Scientist: The target is a bacteriocin immunity protein from Schleiferilactobacillus harbinensis: MERKELIDLLKQMQFNQPNEKSMIDESIAALTAGNNVHQVLMNLGLQLNKLAVSRKISPEGLKLYMRLIKANQPTRSEAFGLSTLSWFPK

The starting design is a 92-residue minibinder: SKQMLRMVLEAIEDNIQFLKEDDSPPALELVRLSLIFNLKILDTFAKKEINKKLIKFHIDYLSNPNINFTQDMLIEEAKKIYQIAEKVLKDQ

Backbone model:
């Protein structure tokens, strides 16, 4: 995923939880400042993983996480299995 | 890079603990995908071909649509991936 595409994706997603919003804003700032795209993606993905397995991730956060970790089908995951909140207590 | 790899080790430990608490199909799927993500990070930092081949083998295994992963299978996978992560970190 190229720098511009990733920035556009992060900007169009809406995050209501302050910790997720801060995490995303920092990632956008790093990308805009010219930081290595792959390293920003790895760091963001590891932070979202921690939220997911601690049951603190929002539906929007999970959607982003799944897009970052799926090789070729993030839209299908969003449409069927991971768009339901029944997996995550909050 | 060493810090990123330490975060991977912690993430794997967190995935194991999560599975011990939740073996529902959605939890199994989340951990399976999370382990593939961890392996892709390890591939980025791996220096030795033997480790790159091990990483690819485990990615292919976890990505196989014909395998129904159980809680025990995924915990065992996570432990193996942890050992690979330790080798990759040591090589830094």
């Amino acid at each position: 995923m190229e720098r511009k595409e990733l920035i556009d994706l992060l900007k169009q997603m809406q995050f209501n939880q302050p910790n997720e919003k801060s995490m995303i804003d920092e990632s956008i700032a790093a990308l805009t400042a010219g930081n290595n795209v792959h390293q920003v993606l790895m760091n963001l993905g590891l932070q979202l993983n921690k939220l997911a397995v601690s049951r603190k991730i929002s539906p929007e956060g999970l959607k982003l996480y799944m897009r970052l970790i799926k090789a070729n089908q993030p839209t299908r995951s969003e449409a069927f299995g991971l768009s339901t909140l029944s997996w995550f207590p909050k | 890079s060493k810090q990123m790899l330490r975060m991977v080790l912690e993430a794997i430990e967190d995935n194991i603990q999560f599975l011990k608490e939740d073996d529902s199909p959605p939890a199994l799927e989340l951990v399976r995908l999370s382990l593939i993500f961890n392996l892709k990070i390890l591939d980025t930092f791996a220096k030795k071909e033997i480790n790159k081949k091990l990483i690819k083998f485990h990615i292919d295994y976890l990505s196989n649509p014909n395998i129904n992963f159980t809680q025990d299978m995924l915990i065992e996978e996570a432990k193996k991936i942890y050992q690979i992560a330790e080798k990759v970190l040591k090589d830094q």

Where do they meet?

Colleague: Mostly along the target's helices. The binder's first helix lays M4, M7 and V8 against target L46, and F18 against target V53 and R55. Its second helix covers a largely nonpolar strip that includes target M42, L46, Y65 and I69. All structures and outcomes here are computed rather than measured.

Scientist: Take the starting design as the incumbent. Does the binder mutation L33T improve binding, or is it a liability?

Colleague: Neither; it's predicted to be neutral. In the second helix, leucine rests against target M66, I69 and K70. The shorter threonine keeps the last two, so reaching M66 seems dispensable.

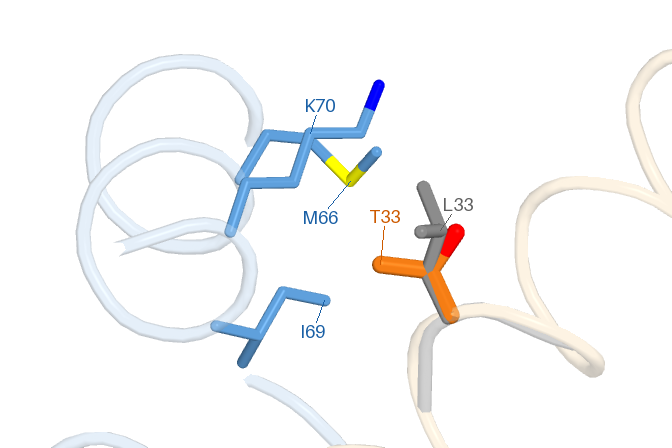
L33T, with the old side chain gray, the new one orange, and target M66, I69 and K70 blue. Each close-up shows one of several predicted models, with close polar atoms joined by dashes; the text goes by what most predictions agree on, which may be fewer bonds.

Scientist: True or false: with F18I, the binder no longer binds as well as the incumbent.

Colleague: True, it's expected to bind less well. The ring lies against target V53 and R55, and branched isoleucine may be a poor substitute for that flat surface. The variant can't be placed reliably, so its contacts are unknown.

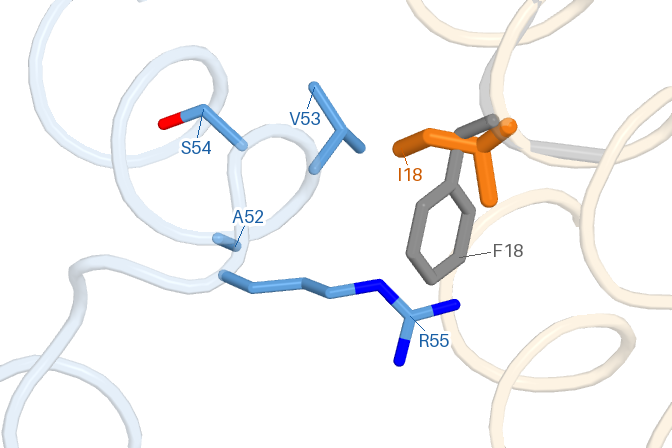
F18I laid onto the incumbent's pose, beside target V53 and R55.

Scientist: Estimate whether F45V improves, impairs, or maintains binding.

Colleague: It likely impairs it. This second-helix phenylalanine leans on target M42. Valine may be too short to do the same, though no dependable pose emerges to confirm that.

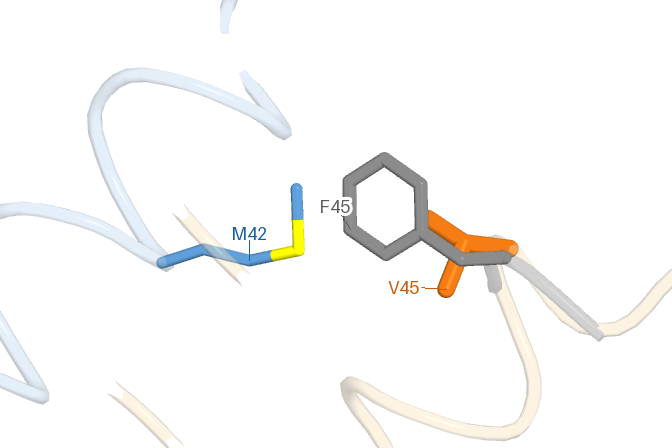
F45V laid onto the incumbent's pose, beside target M42.

Scientist: Does the binder bind the target better with I41M?

Colleague: No, the prediction is about the same. Both side chains reach from the second helix to target M42 and L46, preserving the hydrophobic contact. Binder F37 loses target L46, and binder T44 its hydrogen bond to target H38, at no evident cost.

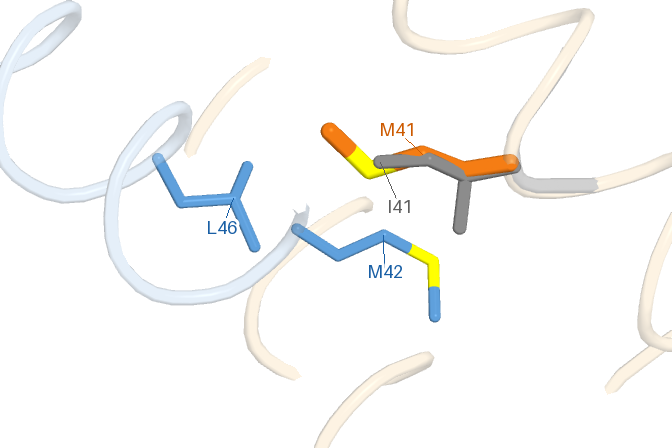
I41M with target M42 and L46.

Scientist: Would P26Y likely compromise the binder's hold on the target?

Colleague: Unlikely; the modelled hold stays about the same. Proline, early in the second helix, has no consistent partner, while tyrosine reaches target L62 and P89. Binder K40 also meets target N72, but the same F37 and T44 contacts drop away, perhaps offsetting the gains.

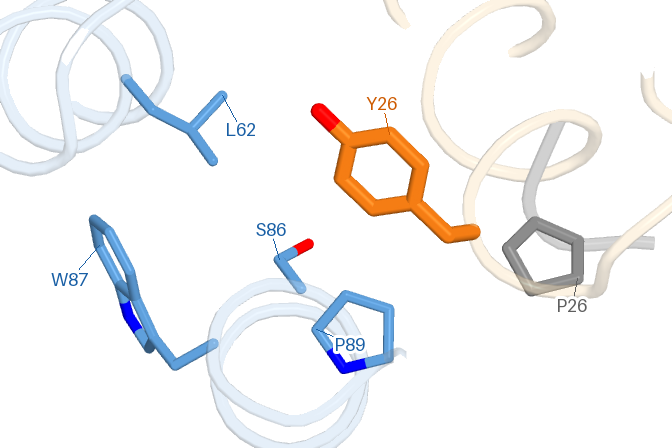
P26Y with target L62, W87 and P89.

Scientist: Does N15R improve binding, or is it a liability?

Colleague: It's a large predicted liability. This first-helix asparagine only grazes target N49 and V53, and with arginine the binder has no convincing placement. I suspect the long, charged side chain lacks room.

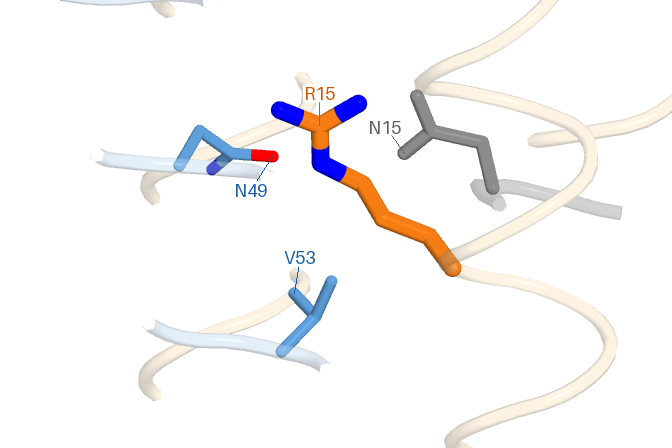
N15R with target N49 and V53.

Scientist: True or false: with D14I, binding falls short of the incumbent's.

Colleague: True, it's predicted to be weaker. The first-helix aspartate sits just within reach of target K50 and V53. Removing a negative charge near that lysine could matter, but the variant's pose is too uncertain to tell.

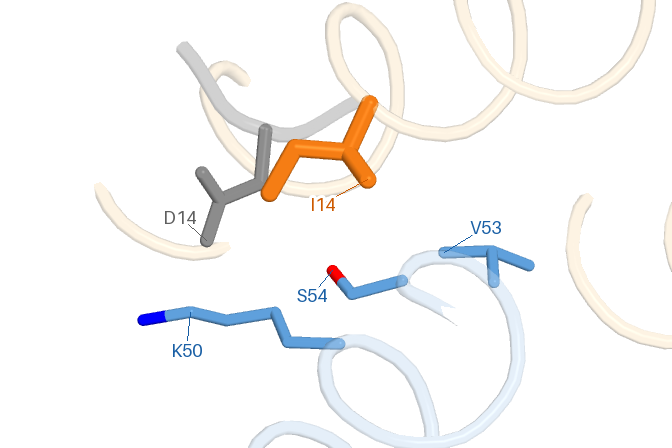
D14I with target K50, V53 and S54.

Scientist: What's your estimate for L30I: does it improve, impair, or maintain binding?

Colleague: It likely maintains it. The pose shifts, and this second-helix residue trades target A52 and Y65 for M66 and W87. Binder P26, E29 and K40 pick up target L85, F80 and the N72 backbone, respectively. That may compensate for binder F37 leaving target L46 and binder T44 losing its hydrogen bond.

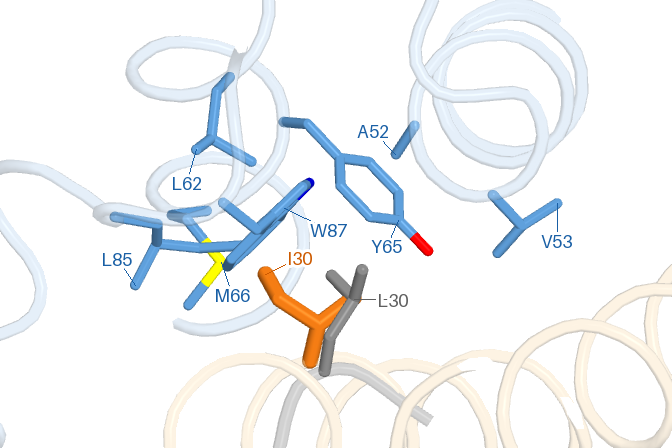
L30I with target A52, Y65, M66 and W87.

Scientist: Does the binder bind better with I41K?

Colleague: No, it's predicted to be far worse. Isoleucine covers target M42 and L46, whereas the lysine variant finds no trustworthy pose. Since flexible methionine is tolerated, the likely problem is burying a charge against nonpolar side chains.

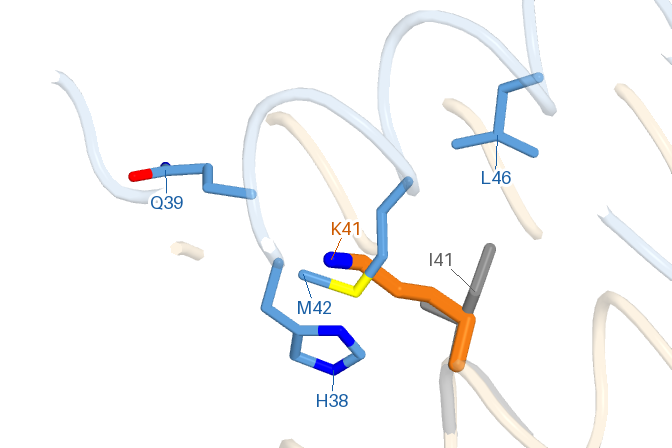
I41K laid onto the incumbent's pose, near target M42 and L46.

Scientist: Would F18V likely compromise the hold?

Colleague: Yes, the expected hold is weaker. Valine keeps target V53 but loses R55. Binder D14 and K40 gain contacts with target V53 and N72, respectively, while binder T44 loses its hydrogen bond. With isoleucine also falling short, I infer that the ring's reach matters.

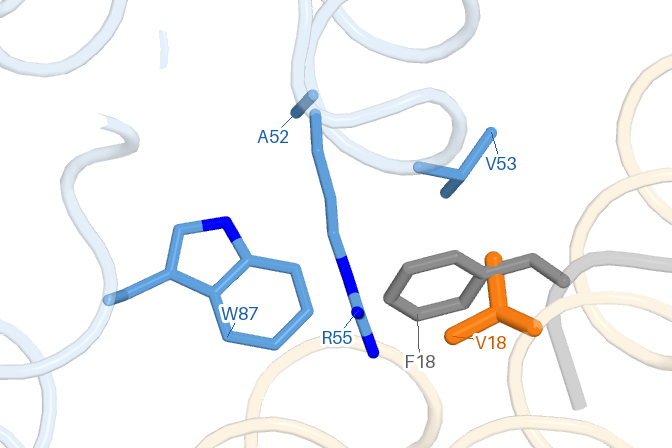
F18V with target V53 and R55.

Scientist: Is N15S an improvement or a liability?

Colleague: It's a large predicted improvement, and this variant becomes the incumbent. Serine settles against target V53, which asparagine only brushed. Binder F37 now meets target N49, binder N38 hydrogen-bonds to it, and binder M7 reaches target Q47. In exchange, binder V8 eases off target L46, and binder S34 and T44 lose hydrogen bonds to target Y65 and H38. Given the arginine result, a smaller residue probably lets the helices seat better.

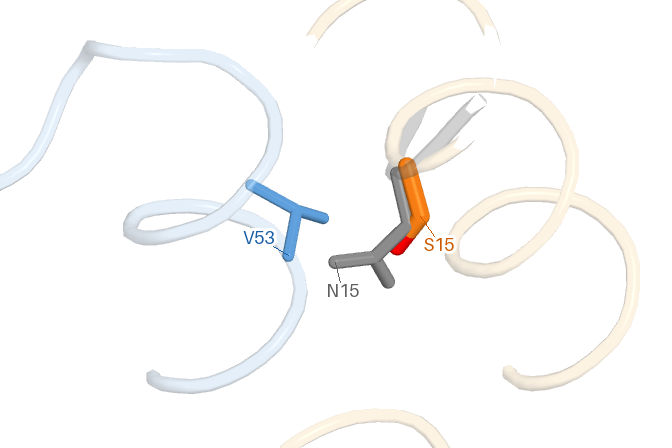
N15S with target V53.

Scientist: True or false: adding E21G leaves the binder weaker than this new incumbent.

Colleague: False; it's predicted to bind about as well. Glutamate, late in the first helix, forms a salt bridge with target R55, which glycine hardly contacts. Such pairs often contribute little when water competes for both charges.

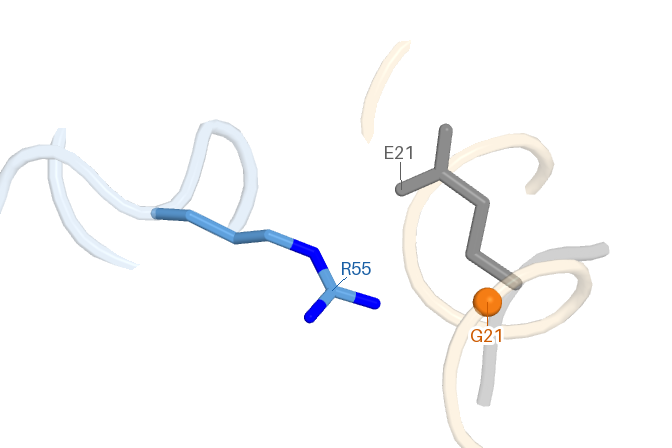
E21G with target R55.

Scientist: Estimate whether V8N improves, impairs, or maintains binding.

Colleague: It likely improves it, and the mutation joins N15S in the incumbent. Both residues merely skim target L46, so local contacts don't explain the gain. Elsewhere, binder E10 replaces D14 in a salt bridge to target K50, and binder M7 also meets that lysine. Binder S34 switches its hydrogen bond from target N49 to Y65, and binder L30 leaves target A52.

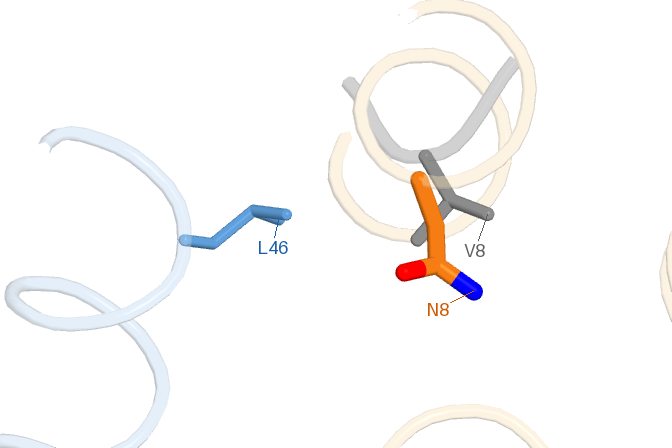
V8N with target L46.

Scientist: Does the binder bind better with F45L?

Colleague: No, computed binding is about the same. Neither residue holds a steady contact in this background, while binder I41 moves from target M42 to L46. Valine's earlier cost could reflect either its smaller size or the different background.

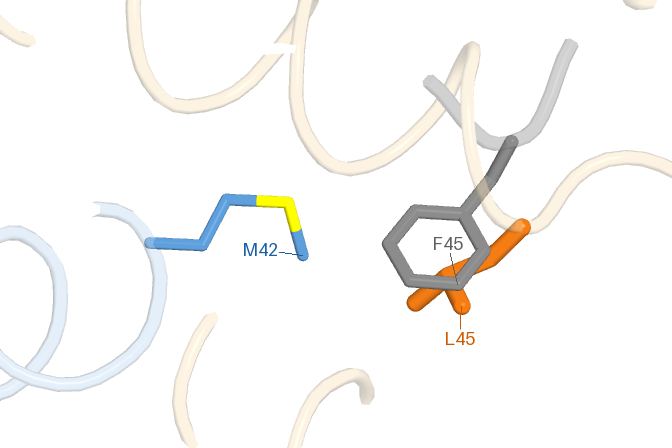
F45L with target M42.

Scientist: Would S15T likely loosen the hold?

Colleague: Unlikely; the predicted hold is much the same, so serine stays. Both only brush target V53 here, and threonine is presumably still small enough. Binder N8 and I41 gain target L46, and the backbone of binder L33 hydrogen-bonds to target Q73, while binder D14 loses target V53.

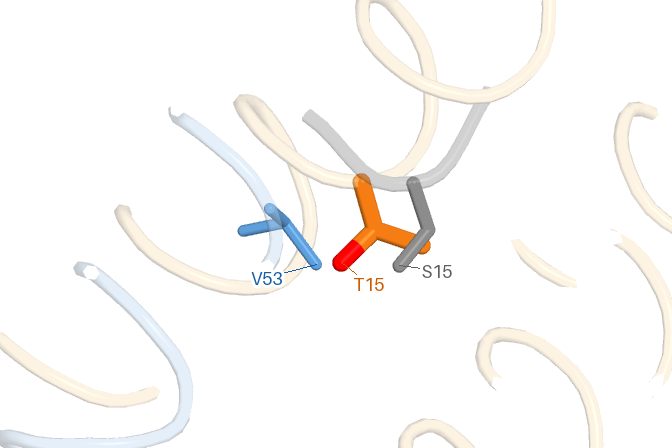
S15T with target V53.

Scientist: Does N38F improve binding, or is it a liability?

Colleague: It improves predicted binding and is carried into the incumbent. This second-helix position gives up a hydrogen bond to target N49 and lays a ring across target L46 and N49, plausibly burying more nonpolar surface. Binder S34 regains its bond to N49, binder D22 pairs with target R55, and binder F37 reaches target M42. Binder M7 and E10 release target K50, and binder D14 leaves target V53.

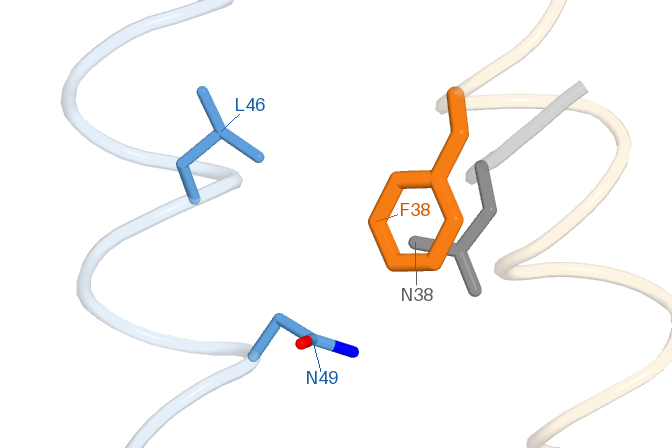
N38F with target L46 and N49.

Scientist: True or false: with I36H, the binder no longer matches the incumbent.

Colleague: False; it's expected to bind just as well. Isoleucine, in the second helix, scarcely reaches target Q73, whereas histidine rests against it and forms a hydrogen bond. That bond may simply replace one with water.

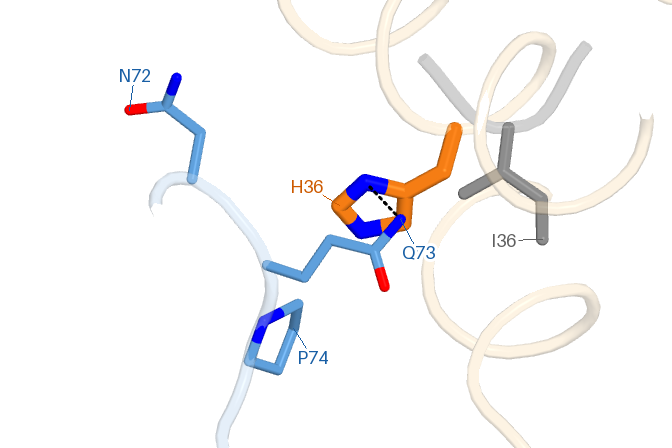
I36H with target N72, Q73 and P74.

Scientist: Would you estimate that M7K improves, impairs, or maintains binding?

Colleague: It likely maintains it. Methionine sits against target L46, while lysine only grazes target N43 and L46. Unlike at binder position 41, the charge can perhaps escape toward water.

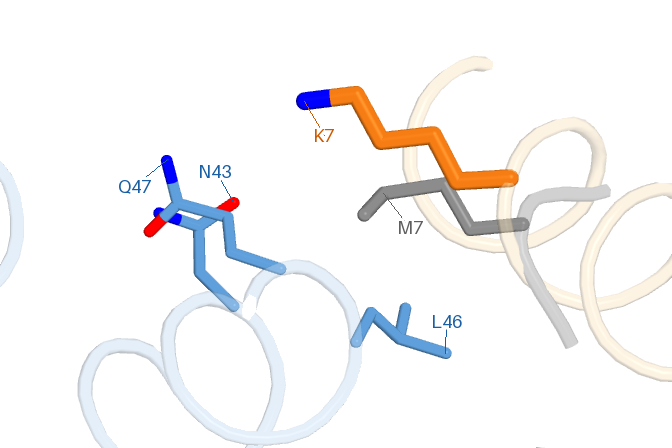
M7K with target N43, L46 and Q47.

Scientist: Which design comes out best overall?

Colleague: The one carrying V8N, N15S and N38F, which has a confidently modelled interface and is predicted to bind far better than the start: SKQMLRMNLEAIEDSIQFLKEDDSPPALELVRLSLIFFLKILDTFAKKEINKKLIKFHIDYLSNPNINFTQDMLIEEAKKIYQIAEKVLKDQ

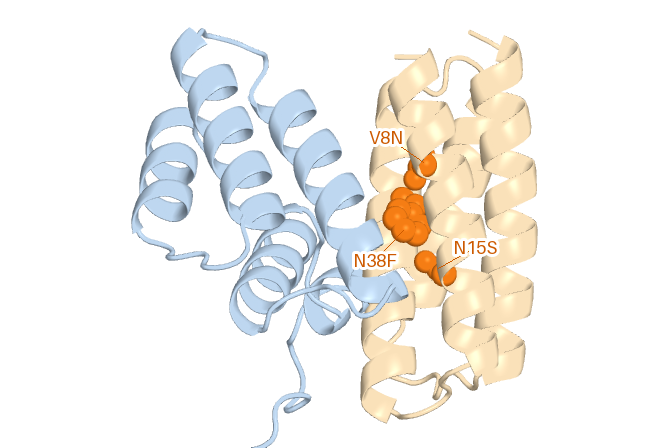
The final complex, with the target pale blue, the binder pale orange, and the side chains changed by V8N, N15S and N38F as orange spheres.

Scientist: So what does this target want from a binder?

Colleague: The predictions favor hydrophobic cover over target M42 and L46, supplied by binder M4, M7, F37, F38, I41 and F45. They prefer phenylalanine to asparagine at binder position 38 and accept isoleucine or methionine at 41. Near target V53, they favor a small serine or threonine at binder position 15 and a ring at 18 that also reaches target R55. Asparagine is preferred to valine at binder position 8, for unclear reasons.

Polar contacts surround that core: binder D22 with target R55, S34 with target N49 and Y65, K40 with the backbone of target N72, and T44 with target H38. None of these binder residues is mutated, so their individual worth is unknown.

On the binder, the predictions argue most strongly against arginine at 15 and lysine at 41. They also disfavor isoleucine or valine at 18 and, at least in the starting background, valine at 45 or isoleucine at 14. Extra contacts at the rim, as at 26 and 36, bring no predicted gain by themselves.